Side-chain swaps in a minibinder against a CpsD/CapB family tyrosine-protein kinase

Target, a Chloroflexota kinase or one domain of it: MSIRSQEQVALLTDYDTGSAYSAAYYTFFANYRFNWKKEQHIHTLLLSSPALYLGQATVAANVAIAAAKSGTPTILVDADLRTPSLEQRFGLEKGAGLGDLLAEKSVTTQRVQQLLRDTFIPGLRLLSAGMAVEGATLLLSTKLQEAIQSICLLLSETETVPGLVIFNCSPVLTGPDASLIGTLVEQTILIIAKGRTTRAHAKQAQEQLARAHANLVGIVMLDV

Starting binder, 81 residues: MRRRRRYMEIDVEELDEDFRLALERFFEDAGAAFVTVFLDPDGDRFSVSVESIGDSELTDDDVELIADMIRFIAEQRRARR

Backbone model:
């Protein structure tokens, strides 16, 4: 039976009629893509905020949608195992995902492919946080690097054009998760919510990412 | 709703006292709802863009946050070399 919800309010598809909101995300992706190294086939990006910002997952989803609609094959990964939300935002039922992958004995591209969910956006697939929600410590697993590598390998094996893997994660200052992922991905961009993210929080997040040796290359500041 | 798109580049070697003034001038007329900053892959230059959505304005604190983050990113990139 149908269950209607308003969780989809901020997705680009709600504003994809030439709105300034949509244009901003396409411009963001174009500028981000302009800065890709020419030789690299698969790009990996962490998007996270310094502190709690309820729109963070939607920003990550909208960048992923813009990428896919621009012709970049994209996998969006919900690595916020503490407060997963991306399944709901894409109107998908709960299913297995990253947490389940990290809890399993071995990580393979075949298993990643089984866990990937098509979204209603052509070229955009989701790897959800999964059913193992009590496994928030699973991001500390030695398998995290293998999982990221398997996701990238799957894109490389199935796509002839450059691909993108975007990670949504809990805020930088709430724990080690964003820093852990940031050390394993090519680039990190901080989301700054105008009027909510303080200069002190932004500074603290930058310092934590720097201590972890994550490659912070930029920010996006938006009005909320 | 009026859309304004602006773009500037800042060389990492030019992150002296004058770059903050350049940022202030760049944002002075912008009704900014969406600002992006990227360091290029070689670490030589920042690109800064703004997409105006509605009539909101950046505050002095917003501009200072952006400037502080640019300087921090540049310093961290230099330290890794």
């Amino acid at each position: 039976m149908s269950i209607r919800s308003q969780e989809q309010v901020a997705l680009l598809t709600d504003y994809d009629t030439g709105s300034a909101y949509s244009a901003a995300y396409y411009t963001f992706f174009a500028n981000y893509r302009f800065n890709w190294k020419k030789e690299q086939h698969i790009h990996t990006l962490l998007l996270s905020s310094p502190a709690l910002y309820l729109g963070q997952a939607t920003v990550a989803a909208n960048v992923a949608i813009a990428a896919a609609k621009s012709g970049t094959p994209t996998i969006l990964v919900d690595a916020d195992l503490r407060t997963p939300s991306l399944e709901q935002r894409f109107g998908l039922e709960k299913g297995a995902g990253l947490g389940d992958l990290l809890a399993e004995k071995s990580v393979t591209t075949q298993r990643v492919q089984q866990l990937l969910r098509d979204t209603f956006i052509p070229g955009l697939r989701l790897l959800s946080a999964g059913m193992a929600v009590e496994g928030a410590t699973l991001l500390l697993s030695t398998k995290l690097q293998e999982a990221i590598q398997s996701i990238c390998l799957l894109l490389s094996e199935t796509e002839t054009v450059p691909g993108l893997v975007i990670f949504n994660c809990s805020p930088v200052l709430t724990g080690p998760d964003a820093s852990l992922i940031g050390t394993l991905v090519e680039q990190t961009i901080l989301i700054i919510a105008k009027g909510r993210t303080t200069r002190a929080h932004a500074k603290q997040a930058q310092e934590q990412l720097a201590r972890a040796h994550a490659n912070l290359v930029g920010i996006v500041m938006l009005d909320v | 709703m009026r859309r304004r798109r602006r773009y500037m580049e800042i060389d990492v070697e030019e992150l002296d006292e004058d770059f903050r003034l350049a940022l202030e001038r760049f944002f002075e007329d912008a009704g900014a709802a969406f600002v992006t900053v990227f360091l290029d892959p070689d670490g030589d230059r920042f690109s800064v863009s703004v997409e105006s959505i509605g009539d909101s304005e950046l505050t002095d604190d917003d501009v200072e946050l952006i400037a502080d983050m640019i300087r921090f990113i540049a310093e961290q990139r230099r330290a890794r070399r």

The site comprised a target strand (V217–L222) and the helices on either side. The binder's second strand paired with that strand and turned F34, T36 and F38 toward the target helix carrying A24, F28 and Y32. The binder's second helix lay along the target helix running from R199 to A210. All structures and outcomes here came from computation, and none was measured experimentally. Each candidate carried swaps in the binder and was compared with the incumbent, the best design up to that point.

1. G31A/S49T/Q76N was predicted to be neutral and was not kept. On the binder's third strand, T49 lacked the serine's hydrogen bond to target N31, while the shorter N76 only grazed target A210. Neither contact therefore seemed essential. Binder loop position 31 had no lasting contact with either side chain.

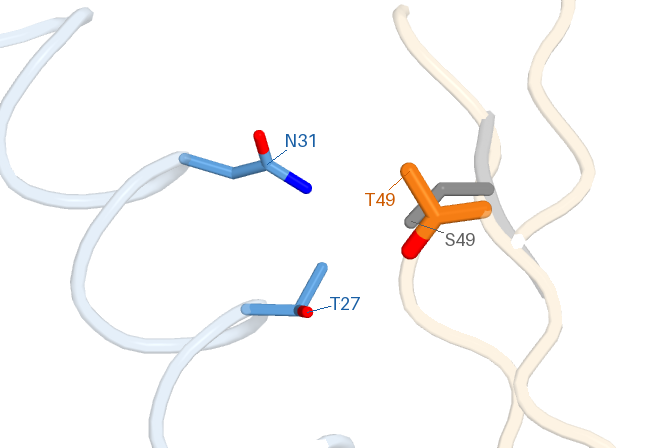
S49T beside target T27 and N31, with the old side chain in gray, the new one in orange and target residues in blue. These views use one predicted model apiece and draw its polar contacts as dashes; the discussion ignores those that don't recur across predictions.

2. V35W/E51Y/L65V ranked lower and was discarded. Binder W35 kept its strand pairing and added contacts with target K194 and M221–D223, but Y51 gave up the hydrogen bond to target T27 and the contact with A24. In the binder helix, V65 touched target M221 but no longer A202. Crowding by tryptophan or poorer filling by valine could have contributed, although neither was tested alone.

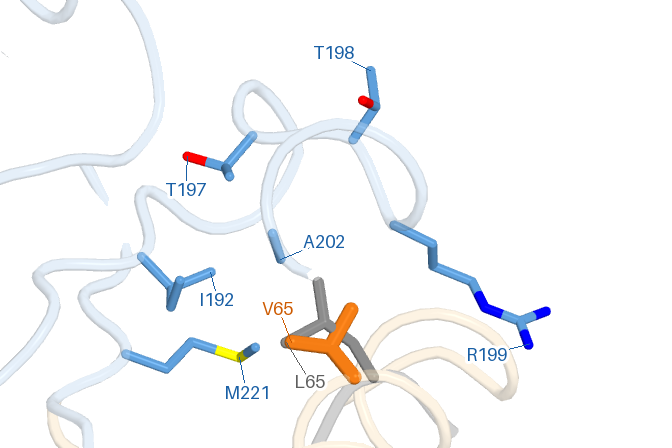
L65V among target I192, R199, A202 and M221.

3. F38L/P41L/I73M left predicted binding unchanged, and the starting design remained the incumbent. Binder L38 lost the ring's contact with target F28 but still met N31, Y32 and I189. Loop residue L41 retained target K37 without N35, and M73 reached target G218 as well as L216. These largely nonpolar losses and gains may have balanced.

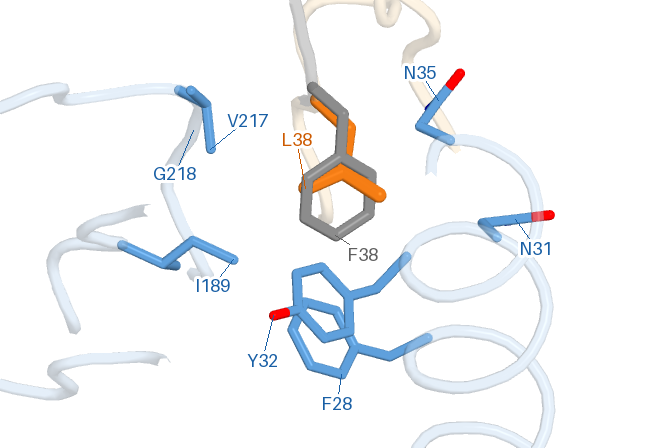
F38L with target F28, N31, Y32 and I189.

4. F38M/M69L/R80Q ranked level with the incumbent and was set aside. Flexible M38 preserved the phenylalanine's contacts, suggesting that an aromatic ring was unnecessary. Binder L69 held target Q206 and I219 but not L190 or I192. Near the binder's C-terminus, Q80 lost the hydrogen bonds to target A214 and N215 at no evident net cost.

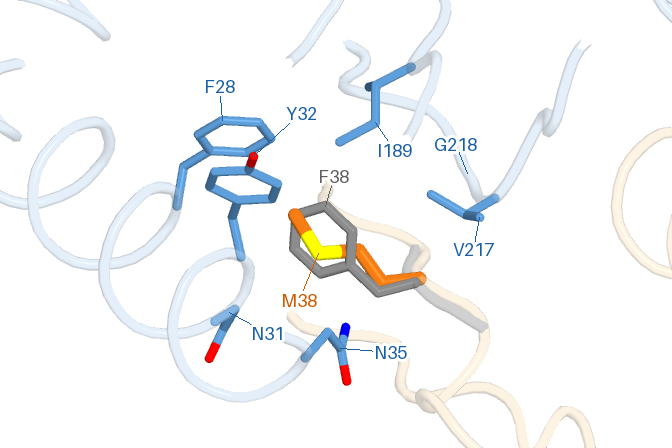
F38M with target F28, N31, Y32 and I189.

5. D40F/L58R was also predicted to be neutral and was not adopted. Binder loop position 40 only brushed target N35 as either aspartate or phenylalanine. R58 made less contact with target K194 than leucine had, as might be expected of like charges, while binder V35 and E51 gained contacts with target M221 and A23, respectively.

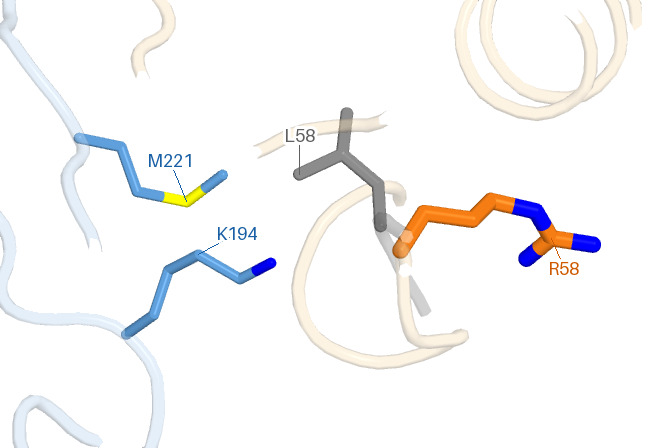
L58R near target K194 and M221.

6. T36S/I73M ranked no differently, so the incumbent stood. Binder S36 still lay against target F28 despite losing a methyl group, and M73 met target L216 as isoleucine had. Both conservative swaps preserved the local arrangement.

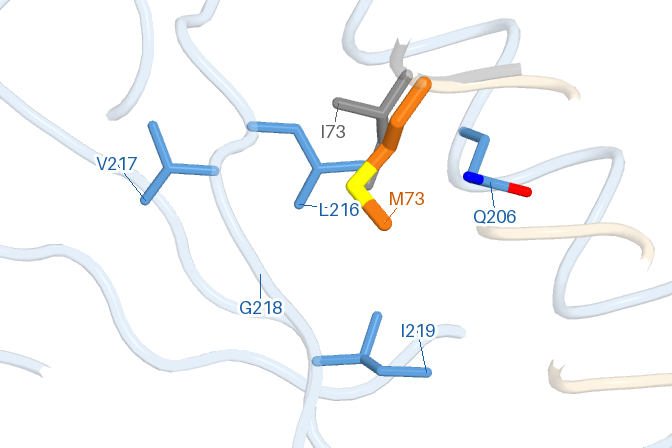
I73M beside target L216, V217 and G218.

7. F38L/E64D/F72L improved predicted binding and became the incumbent. In the binder helix, the shorter D64 formed a salt bridge with target R199, which glutamate had merely touched. L72 exchanged target E207 and A210 for K203 while keeping Q206, and binder D68 gained a salt bridge to K203. Binder M69 shifted from target L190 and I192 toward A202, and L38 again gave up target F28. Better charge pairing was a plausible cause, but no single swap could be credited.

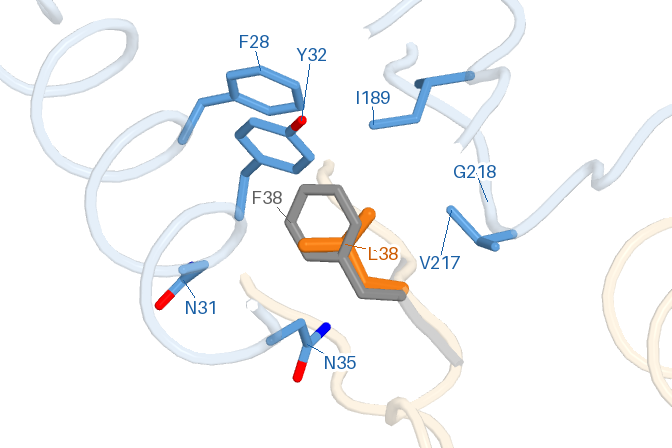
F38L against target N31, Y32 and I189, with F28 also shown.

8. With R3Y/D68E/Q76D, predicted binding was unchanged, and nothing was carried forward. Binder Y3 and D76 maintained the contacts with target A23 and A210, respectively. The longer E68 kept the salt bridge to target R199 but not to K203. That loss was either minor or offset by new hydrogen bonds from binder L39 to target N35 and binder R77 to target N215.

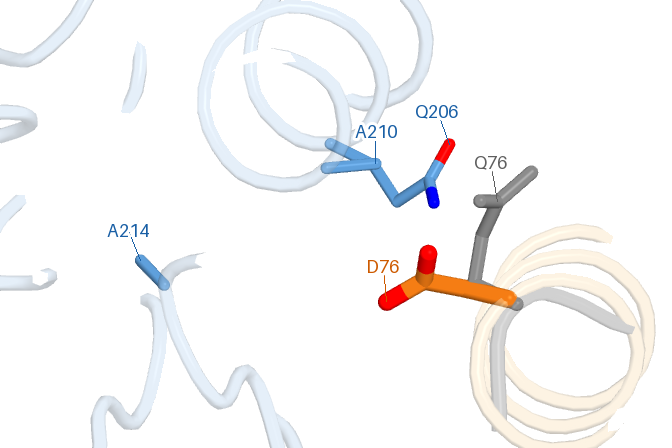
Q76D near target Q206, A210 and A214.

9. L39F/R80S ranked alongside the incumbent without replacing it. Binder F39 preserved both backbone pairing and side-chain contact with target V217, so a larger hydrophobic group appeared to fit. S80 lost only glancing contacts. Binder D68 again parted from target K203, while binder D62 gained a salt bridge to target K194.

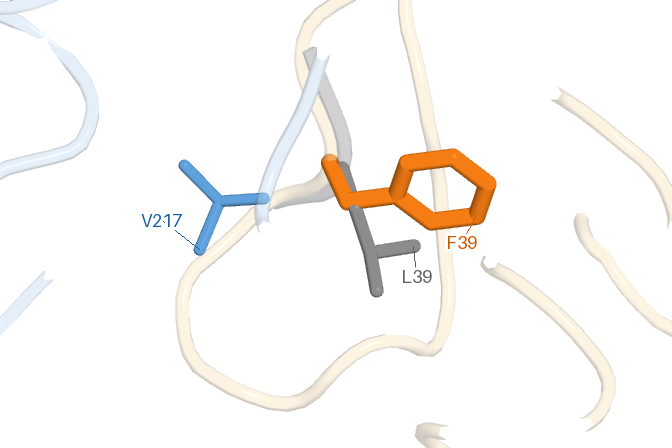
L39F beside target V217.

10. D68W/M69F was predicted to weaken binding and was dropped. Binder W68 rested against target K203 but could not form the aspartate's salt bridges to it or to R199. F69 reached target L190 and I192 at the expense of K203 and Q206, and neighbouring binder residues D64, L65 and L72 also lost contacts. Adjacent bulky rings may have unsettled the helix while removing a complementary charge.

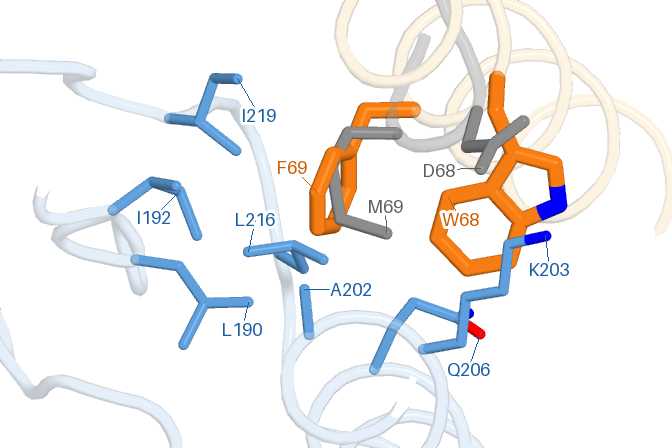
D68W and M69F with target L190, I192, A202, K203, Q206 and I219.

11. A33G/R77M ranked higher and became the new incumbent. Binder G33, just before the pairing strand, retained the backbone hydrogen bond to target D223. Position 77 had no lasting target contact before or after, and binder I53 lost target A20. Glycine may have eased the turn into the strand, but the contacts did not explain the gain.

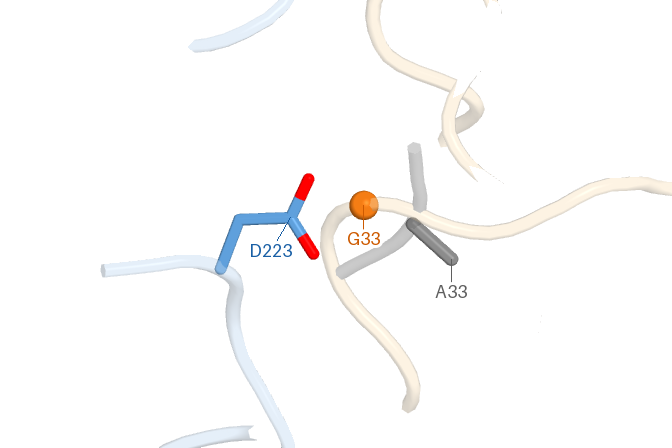
A33G beside target D223.

12. D40K/I53V reduced predicted binding and was rejected. Binder K40, like aspartate, only skimmed target N35, while the smaller V53 met target A24 in place of Y21. Nearby, binder L39 lost its side-chain contact with target V217, and binder P41 lost target N35. Either swap could have been responsible.

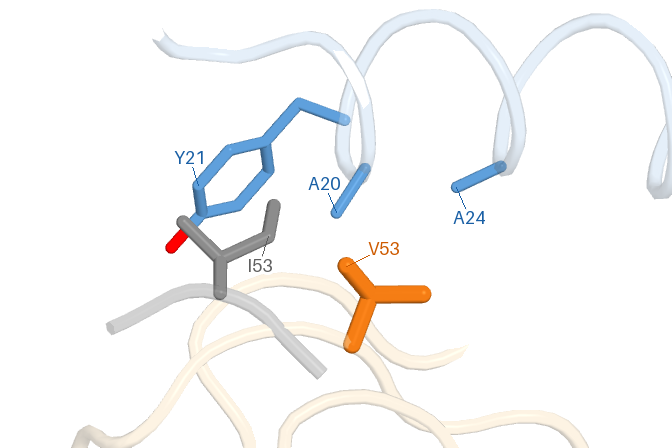
I53V with target A20, Y21 and A24, the old binder laid onto the new pose.

13. D40N/S49K/Q76E was predicted to be neutral, leaving the incumbent in place. Binder N40 remained at the margin of target N35, so removing the negative charge seemed tolerable. K49 traded the hydrogen bond to target N31 for contact with T27. E76 stayed against target A210 but, lacking glutamine's amide donor, lost the bond to the A214 backbone.

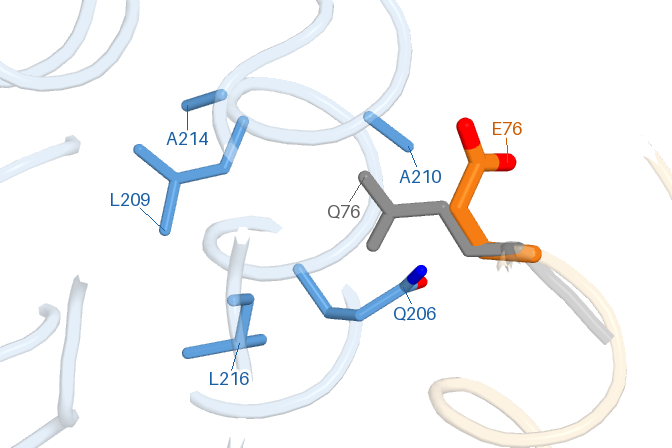
Q76E near target Q206, A210 and A214.

14. D40K/I73M ranked worse and was not retained. Binder M73 kept the isoleucine's contacts with target L216–G218, and K40 now lay against target N35. Despite new hydrogen bonds elsewhere, binder F34 lost target F28 and binder L38 lost target I189. Because I73M had appeared in neutral candidates, albeit on the starting design, the lysine was the likelier cause.

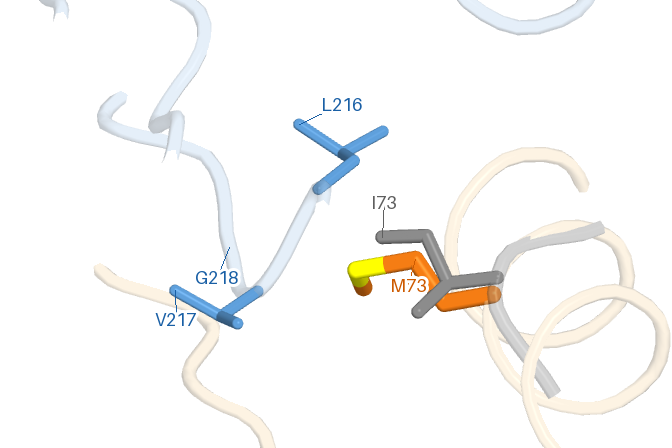
I73M against target L216, V217 and G218.

15. Y7R/D40K was predicted to be deleterious and was discarded. R7, on the binder's first strand, gained a hydrogen bond to target N31, and K40 again met target N35. However, binder L38, L39 and P41 lost contacts with target Y32, V217 and N35, respectively. Every candidate containing K40 had ranked lower, unlike those with F40 or N40. A positive charge near target K37 may have been unfavorable, although D40K was never isolated.

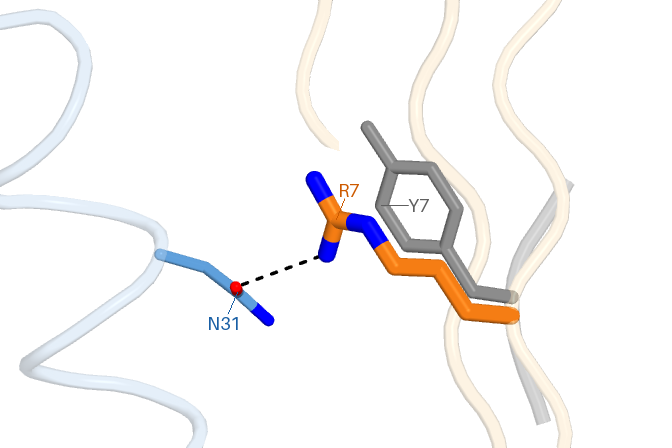
Y7R beside target N31.

16. L39K/L65I/I73K lowered the ranking, and the incumbent was kept. Binder K39 and I65 preserved their predecessors' contacts. K73 hydrogen-bonded to the backbone of target L216 but lost V217 and G218, and binder G33 lost its pairing with target D223. Placing charges against the nonpolar target strand probably carried a desolvation cost, though the swaps could not be separated.

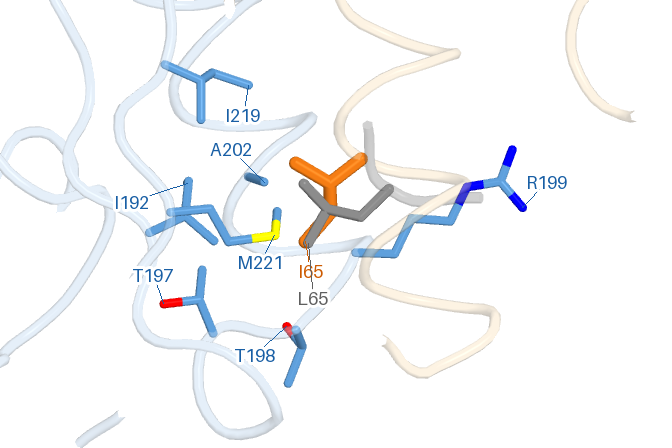
L65I among target I192, R199, A202 and M221.

The best design was candidate 11, which combined A33G/F38L/E64D/F72L/R77M. It ranked better than the start, and its interface was predicted with confidence.

Final binder: MRRRRRYMEIDVEELDEDFRLALERFFEDAGAGFVTVLLDPDGDRFSVSVESIGDSELTDDDVDLIADMIRLIAEQMRARR

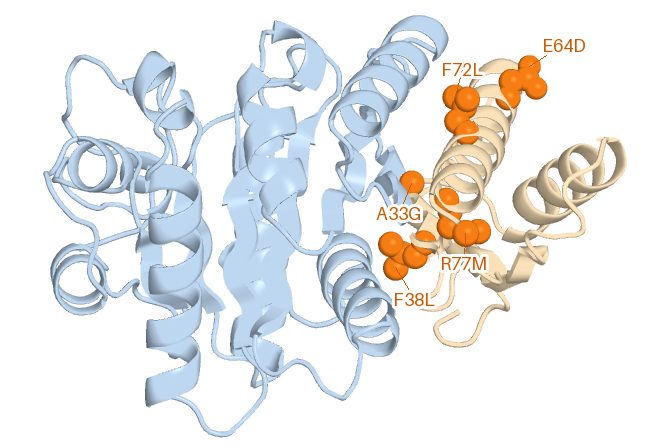
The final complex, with the target in pale blue, the binder in pale orange and side chains that differ from the start as orange spheres.

The predictions favored a binder that paired its backbone at positions 33, 35, 37 and 39 with target D223, M221, I219 and V217, with hydrophobic side chains on both sides. On one side, binder F34, never varied, lay among target A24, Y25, F28, V220 and L222, and position 38 accepted leucine, methionine or phenylalanine against target Y32 and I189. On the other, binder L39, L65, M69 and I73 covered the target strand and adjoining helix, with phenylalanine tolerated at 39, leucine at 69 and methionine at 73. Target R199 and K203 were best matched by aspartates at binder positions 64 and 68, accompanied by L72. Glycine at 33 and methionine at 77 were favored as a pair, whereas binder positions 49, 76 and 80 were permissive. The predictions argued against lysine at binder position 40 and, less certainly, against lysines at 39 and 73, bulky rings at 68 and 69 together, and the combination of W35, Y51 and V65.